Q: What is the target?

A: It is a ferredoxin–NAD(P)(+) reductase from an unclassified Planctomycetota bacterium, possibly just one domain of it.

Q: The binder is a nanobody, and both chains are numbered sequentially.

Target: MPKITFEPTGMSYDVAAGTSYLEFCQDNEVPHDFGCTVGSCGTCRCVVAAAPGAVNEISDDERDTVEMATDFDGARLGCQLVIKGDVSIRPVD

Starting design: QVQLVESGGGVVQAGGSLRLSCAASGSTSNIYSTAWYRQAPGNVRRLVAAILSSGRPINYEDSVRGRFTISRDNAENTVSLQMNSLKPEDTAIYYCNVYYRDLARGRWRESWGQGTQVTVSS

In silico complex, binder last:
């Protein structure tokens, strides 16, 4: 099963492939900030460490939003993530 | 905001013990968790142990399990790492980290100490 590690605490969770990261955080009360939840505000920005294919591909709209919100290379919006494999996630300012 | 000061590092013989301390100040009532990380020369900073503000430990790196104990003082402003049966591979700079709710900004944030050196000689 895919494993999500929330890096600030080091806690790990086994999830089904295809899990929405947003719903996972809501269900498990993970302390990750979300705002608009549709990829327009950048509040849920995070750095994702994963092998290729372990998360869904970034869309052009998500890329534009995240690049306006942070300079961290490879950053994603947590509300847009679909988990397909093992991943480590750290929210960023 | 939360400020952190680590203490308790030093030089110790293999098999010895040290106790690290992390004192938090500022807006400490909103701390969710405190963690110790370590960074050996030429390596990335890695999680060693973490503890919730409730005092419940939530993670230990496999290599330290059974040797290190993370604990929280009843005053709740200090988190300690008791390091027993120290080995040369435990040599590193140890950093304290807090994950907390920054009420002024309305966000979860991290804060780091400046680090304390632990050197274990054979």
């Amino acid at each position: 099963m895919p494993k999500i590690t929330f890096e600030p605490t080091g806690m790990s969770y086994d999830v089904a492939a295809g899990t929405s990261y947003l719903e996972f955080c809501q269900d498990n009360e993970v302390p990750h900030d979300f705002g608009c939840t549709v990829g327009s505000c950048g509040t849920c920005r995070c750095v994702v460490a994963a092998a290729p294919g372990a998360v869904n591909e970034i869309s052009d709209d998500e890329r534009d939003t995240v690049e306006m919100a942070t300079d961290f290379d490879g950053a994603r919006l947590g509300c847009q993530l679909v988990i397909k494999g093992d991943v480590s996630i750290r929210p960023v300012d | 905001q939360v400020q952190l000061v680590e203490s308790g590092g030093g030089v110790v013989q293999a098999g010895g013990s040290l106790r690290l301390s992390c004192a938090a100040s500022g807006s400490t009532s909103n701390i969710y968790s405190t963690a110790w990380y370590r960074q050996a020369p030429g390596n990335v900073r890695r999680l060693v142990a973490a503890i919730l503000s409730s005092g419940r430990p939530i993670n230990y790196e496999d290599s330290v399990r059974g040797r290190f104990t993370i604990s929280r003082d009843n005053a709740e402003n200090t988190v300690s790492l008791q390091m027993n049966s120290l080995k040369p591979e435990d040599t590193a700079i140890y950093y304290c980290n807090v994950y907390y709710r920054d009420l002024a900004r309305g966000r979860w944030r991290e804060s780091w100490g400046q680090g304390t050196q632990v050197t274990v000689s054979s």

Where is the site?

A: It takes in the target's Thr5 to Met11, loop residues Pro31 to Asp33 and Arg45, and a strand carrying Arg90 and Pro91. All structures and binding outcomes here are computed estimates, and none has been measured.

Q: The first round changes the binder's proline 57 to valine and glutamate 110 to serine. How does that stack up against the start?

A: Far behind in predicted binding. Pro57 in CDR2 has no stable contact, while Glu110 in CDR3 lies against target Pro8 and forms a salt bridge with target Arg90. The variant has no reliable pose, so the cause is unclear.

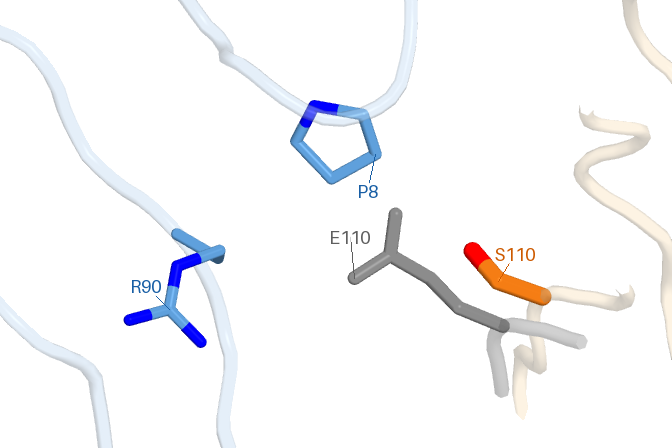
Glutamate 110 to serine near target Pro8 and Arg90, with the old side chain gray, the new one orange and target residues blue. These views use one predicted model apiece and draw its polar contacts as dashes; the text goes by what most predictions agree on, which may be fewer bonds.

Q: Does asparagine 59 to leucine, with glutamate 110 to serine, strengthen the hold?

A: No, predicted binding is much weaker, with no dependable pose. Leucine's side chain cannot make the hydrogen bond that Asn59 in CDR2 gives target Gly10's backbone, but either change could be responsible.

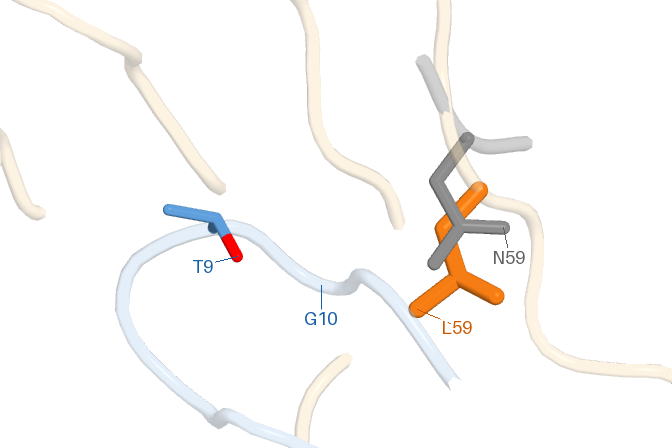
Asparagine 59 to leucine near target Thr9 and Gly10.

Q: Do tyrosine 32 to serine and arginine 101 to proline make the binder stick better?

A: No, modelled binding is worse. In CDR1, Tyr32 rests on target Thr9 and Pro31, whereas serine meets target Glu29. Proline loses Arg101's salt bridge to target Asp33. The binder also shifts, trading several contacts, so blame is hard to assign.

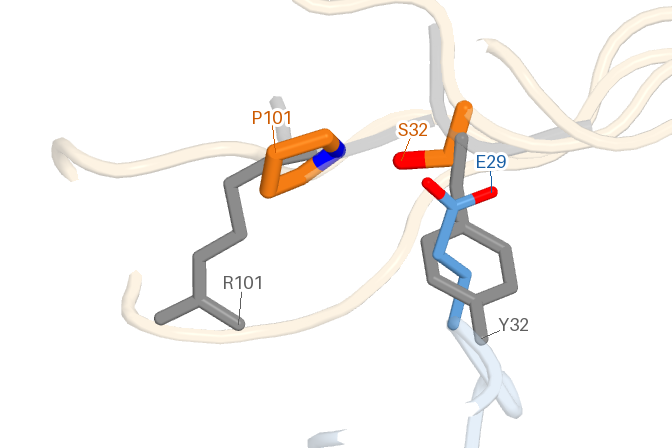
Tyrosine 32 to serine and arginine 101 to proline, with target Glu29 and the old binder laid onto the new pose.

Q: How does serine 54 to asparagine compare?

A: Roughly level in the predictions. Neither residue at this CDR2 position keeps contact with the target, and the start remains the best design so far.

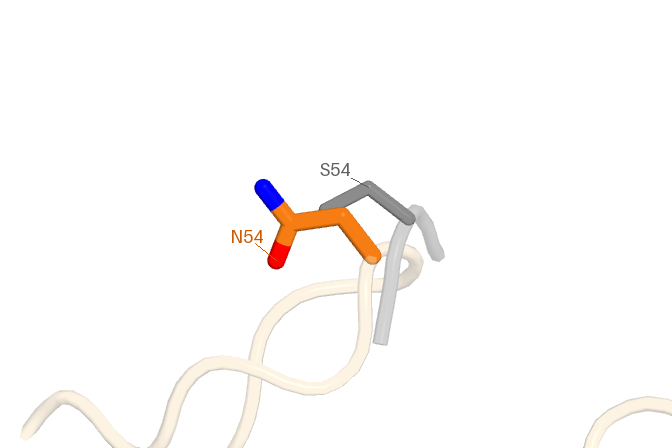
Serine 54 to asparagine, with no target residue close enough to draw.

Q: Do tyrosine 99 to phenylalanine and arginine 109 to lysine tighten the grip?

A: No, it is predicted to be far weaker, without a clear pose. Tyr99 in CDR3 nestles against target Phe6, Pro8 and Pro31 and hydrogen-bonds to Pro31's backbone, while Arg109 pairs with target Asp93. Phenylalanine's missing hydroxyl may matter, though it is not tested alone.

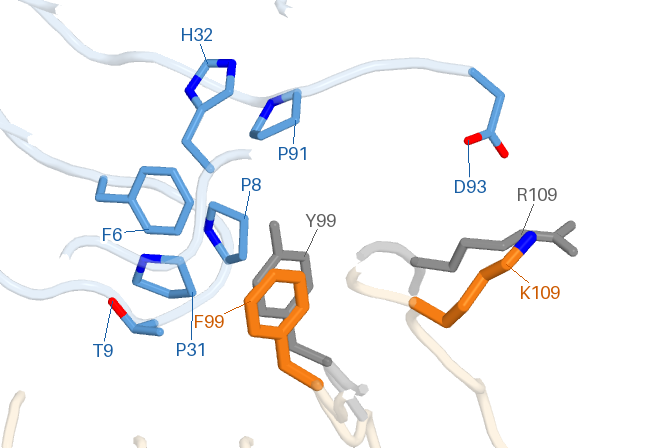
Tyrosine 99 to phenylalanine and arginine 109 to lysine, with target Phe6, Pro8, Pro31 and Asp93.

Q: Do glycine 106 to arginine and tryptophan 108 to lysine improve binding?

A: No, computed binding is far worse, and no convincing pose emerges. In CDR3, Gly106 only grazes target Asp33, but Trp108 covers target Pro31, His32 and Asp33, with a backbone hydrogen bond to Asp33. Lysine probably replaces that broad ring poorly.

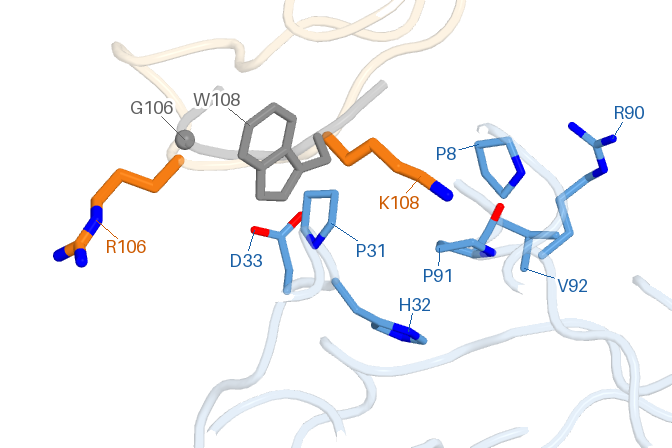
Glycine 106 to arginine and tryptophan 108 to lysine, laid onto the earlier pose near target Pro31, His32 and Asp33.

Q: Where do serine 53 to arginine and arginine 109 to threonine land?

A: Far behind in the predictions, with an uncertain pose. Ser53 in CDR2 has no lasting contact, and threonine cannot keep Arg109's salt bridge to target Asp93. Either the added bulk or the lost charge could be at fault.

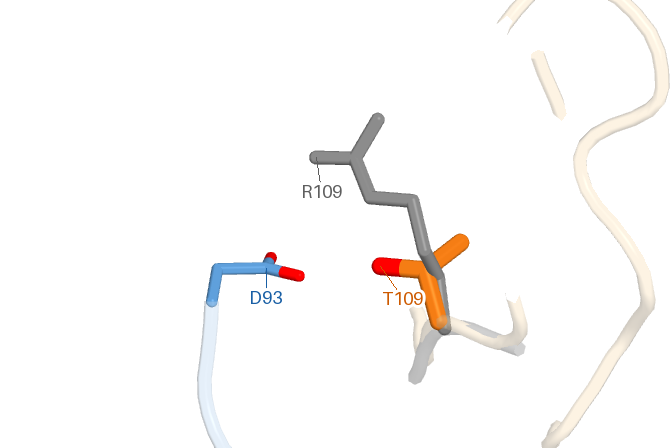
Arginine 109 to threonine, laid onto the earlier pose near target Asp93.

Q: Do arginine 56 to glutamate and isoleucine 58 to threonine strengthen the hold?

A: Yes, predicted binding strengthens, and both carry forward in the best design so far. In CDR2, position 56 stays clear of the target. Ile58 lies against target Thr9 and Met11; threonine keeps Met11 and hydrogen-bonds to Thr9's backbone. Binder Ser33 also gains contact with Thr9 and a hydrogen bond to target Pro8's backbone. A small polar group plausibly suits this exposed backbone, though neither change is isolated.

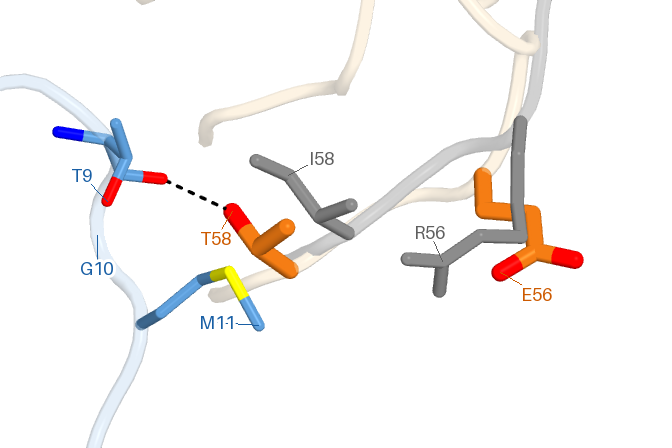
Isoleucine 58 to threonine and arginine 56 to glutamate, with target Thr9, Gly10 and Met11.

Q: Do leucine 52 to glutamate and tyrosine 99 to lysine help it stick?

A: No, modelled binding is far worse, with no trustworthy pose. Leu52 in CDR2 touches target Met11, and Tyr99 sits among the target's phenylalanine and proline rings. Both changes put charge against nonpolar surface, which is probably costly.

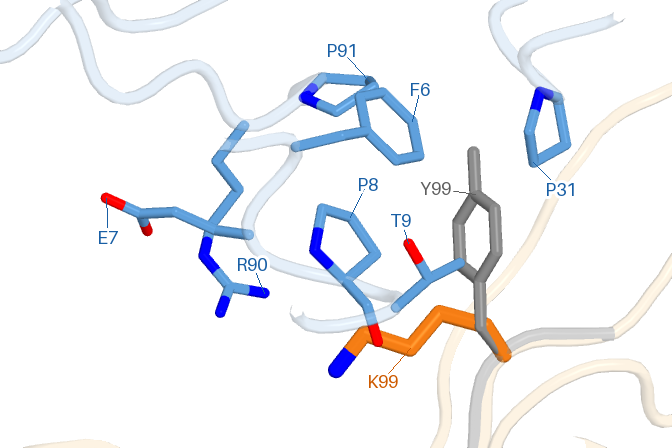
Tyrosine 99 to lysine, laid onto the earlier pose near target Phe6, Pro8 and Pro31.

Q: How do alanine 50 to tyrosine and tryptophan 108 to arginine compare?

A: Far behind in computed binding, and the pose is unresolved. Ala50 in CDR2 just brushes target Thr9 and Gly10, where tyrosine may not fit. Arginine could in principle pair with target Asp33, but it gives up tryptophan's rings.

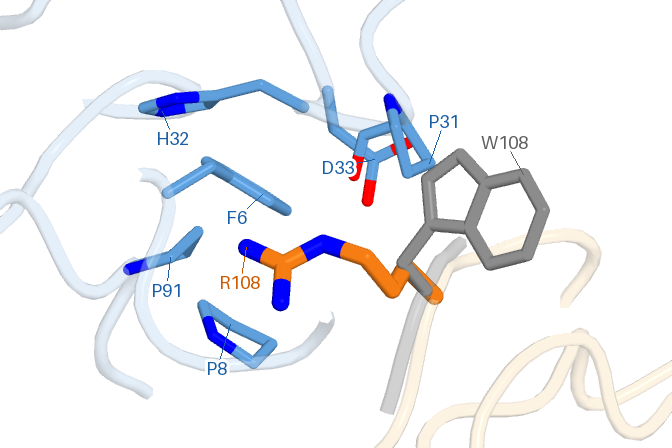
Tryptophan 108 to arginine, laid onto the earlier pose near target Pro31, His32 and Asp33.

Q: Does tyrosine 32 to arginine strengthen binding?

A: No, predicted binding stays about where it was, so tyrosine stays. Arginine only skims target Thr9 and Pro31, and binder Trp108 loses contact with target His32, at little apparent cost.

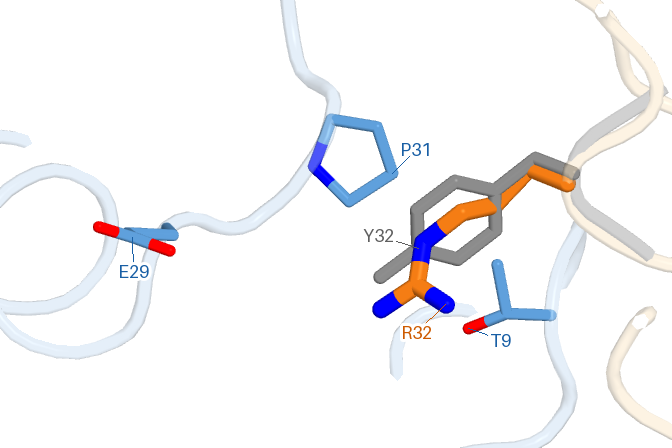
Tyrosine 32 to arginine near target Thr9, Glu29 and Pro31.

Q: Does tyrosine 32 to valine make it stick better?

A: No, the prediction is about the same, and tyrosine is kept. Valine leaves target Pro31 and scarcely reaches Thr9, while the binder's framework Tyr37 gains a hydrogen bond to target Glu7. The ring at 32 seems dispensable.

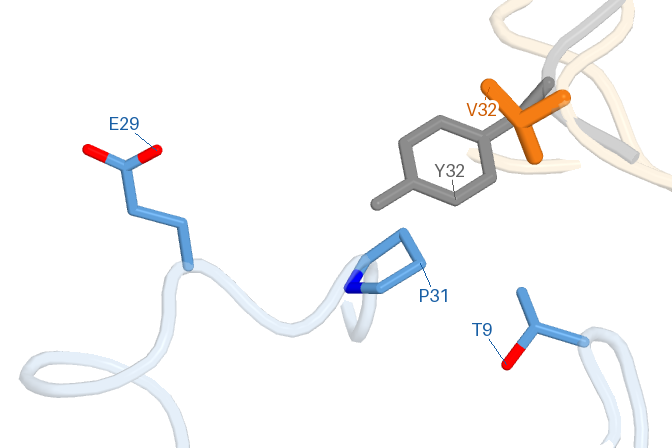
Tyrosine 32 to valine near target Thr9, Glu29 and Pro31.

Q: How do tyrosine 99 to glutamate and arginine 107 to tyrosine stack up?

A: Far behind in modelled binding, with no reliable pose. Replacing Arg107 in CDR3 removes a like charge near target Arg45, but glutamate puts a charge where Tyr99 meets the target's nonpolar rings, which may outweigh any relief.

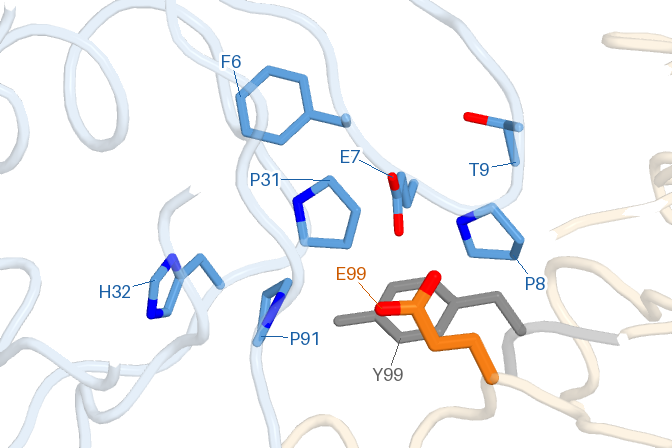
Tyrosine 99 to glutamate near target Phe6, Pro8 and Pro31.

Q: Do serine 33 to glutamine and tryptophan 108 to isoleucine tighten the hold?

A: No, it is predicted to be much weaker, and the binder finds no clear placement. Glutamine may be too long for Ser33's CDR1 spot against target Pro8 and Thr9. Isoleucine is nonpolar but offers target Pro31 to Asp33 less surface than tryptophan.

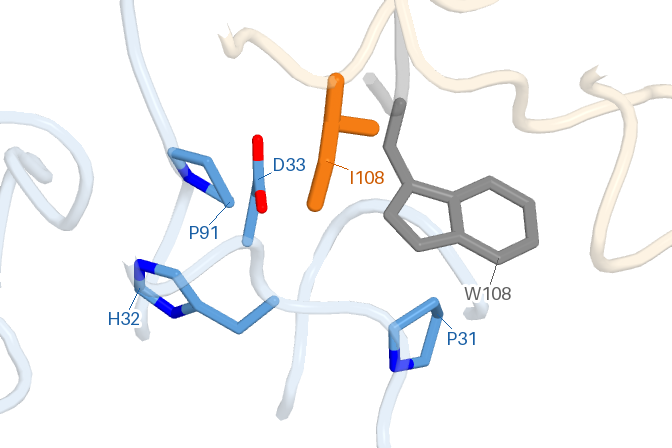
Tryptophan 108 to isoleucine near target Pro31, His32 and Asp33.

Q: Do leucine 52 to isoleucine and tyrosine 99 to arginine improve binding?

A: No, computed binding is far worse. Isoleucine keeps target Met11 and adds Thr9. Arginine keeps target Pro31 but leaves Phe6 and Pro8, hydrogen-bonding to Pro91's backbone instead. The binder shifts and its Ser33 loses both contacts, suggesting that Tyr99 helps set the pose.

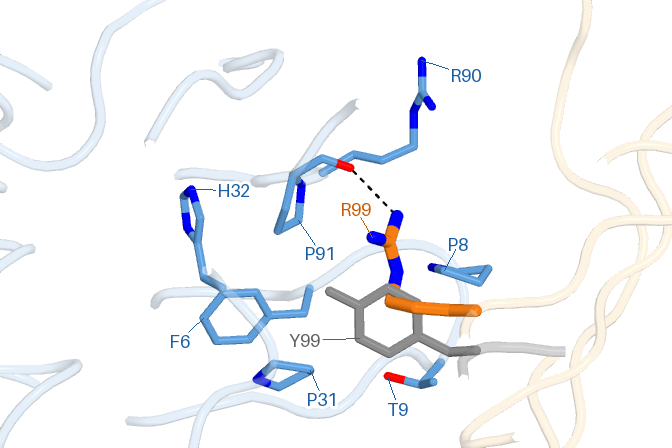
Tyrosine 99 to arginine near target Phe6, Pro8, Pro31 and Pro91.

Q: How do proline 57 to valine and asparagine 59 to leucine compare?

A: Ahead in predicted binding, and both join the best design so far. Position 57 still has no stable contact. Leucine stays against target Gly10 without asparagine's hydrogen bond, so nonpolar contact appears sufficient there. The contacts do not explain the gain.

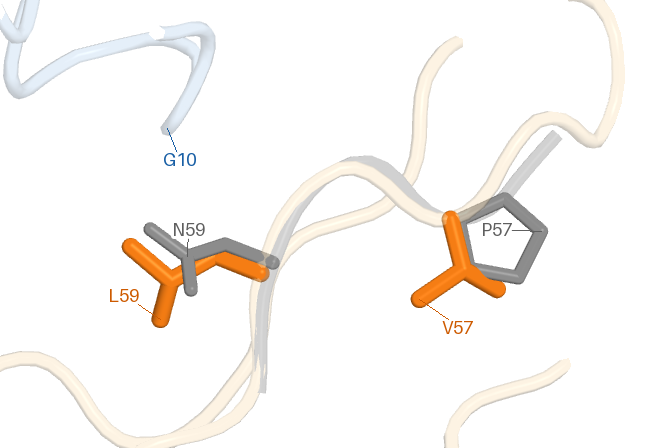
Asparagine 59 to leucine and proline 57 to valine, with target Gly10.

Q: Does glutamate 110 to serine, on its own, strengthen the hold?

A: Yes, modelled binding strengthens, and it carries forward. The salt bridge to target Arg90 goes, as do binder Tyr37's hydrogen bond to Arg90 and Trp108's contact with target His32. However, Tyr37 gains a hydrogen bond to target Glu7, and both it and framework Leu47 settle against that residue, which may more than compensate. Pairings with this change fare badly in the starting design, so context evidently matters.

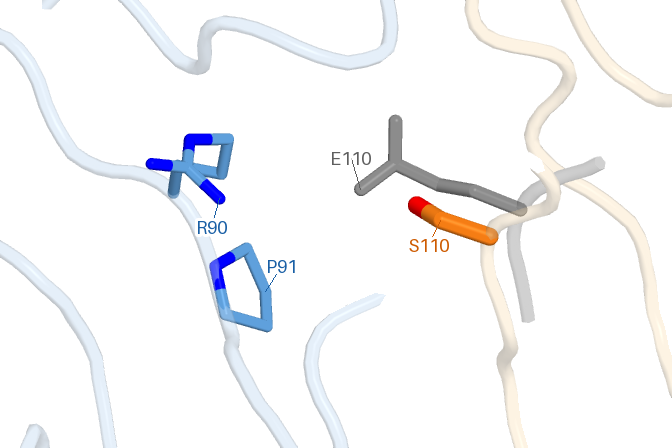
Glutamate 110 to serine near target Arg90 and Pro91.

Q: Does tryptophan 108 to histidine make it stick better?

A: No, predicted binding is far worse. Histidine keeps the contacts with target Pro31 and Asp33 and even adds a hydrogen bond to Asp33, while binder Tyr37 loses contact with target Arg90. That hardly explains so large a drop, but tryptophan's broad nonpolar surface may be what counts.

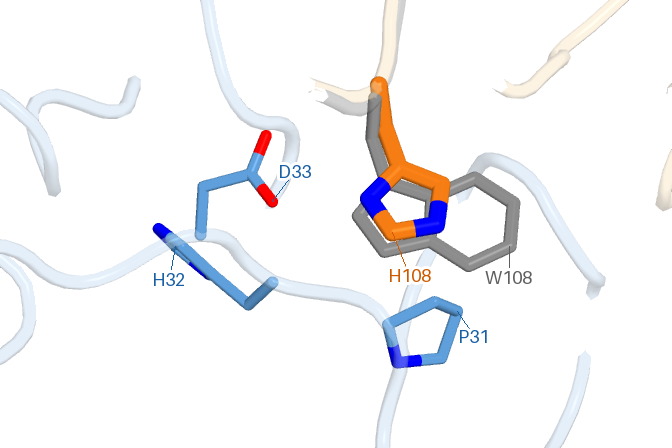
Tryptophan 108 to histidine near target Pro31, His32 and Asp33.

Q: How does alanine 50 to asparagine stack up?

A: Behind in the predictions. Asparagine presses closer than alanine to target Thr9 and Gly10 and hydrogen-bonds to Thr9's backbone, but binder Ser33 loses contact with Thr9. As with tyrosine here, crowding is a possible reason.

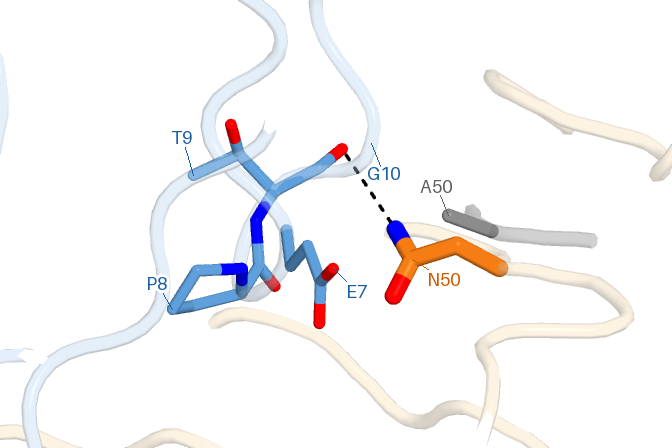
Alanine 50 to asparagine near target Pro8, Thr9 and Gly10.

Q: Which design is best overall?

A: The one carrying Glu56, Val57, Thr58, Leu59 and Ser110. It is predicted to bind far better than the start, with moderate confidence in its interface.

Final design: QVQLVESGGGVVQAGGSLRLSCAASGSTSNIYSTAWYRQAPGNVRRLVAAILSSGEVTLYEDSVRGRFTISRDNAENTVSLQMNSLKPEDTAIYYCNVYYRDLARGRWRSSWGQGTQVTVSS

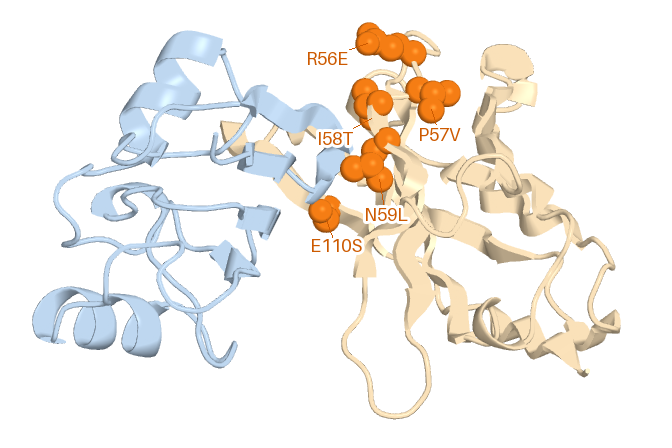
The final complex, with the target pale blue, the binder pale orange and side chains that differ from the start as orange spheres.

Q: What does this target want from a binder?

A: The predictions favor two large aromatics in CDR3: Tyr99 against target Phe6, Pro8 and Pro31, and Trp108 over target Pro31 and Asp33. Every variant replacing either fares far worse, though only histidine at 108 is tested alone.

Along target Pro8 to Met11, they favor small hydroxyl side chains at binder positions 33 and 58 to meet the backbone, leucine at 59 and a small residue at 50. Framework Tyr37 and Leu47 engage target Glu7, and Arg101 pairs with target Asp33. With the revised CDR2, serine is preferred to glutamate at 110, while positions 32 and 54 look tolerant.

They argue against charge at 99, smaller side chains at 108 and extra bulk at 50, and against assuming that an added hydrogen bond or a preserved salt bridge makes a better design.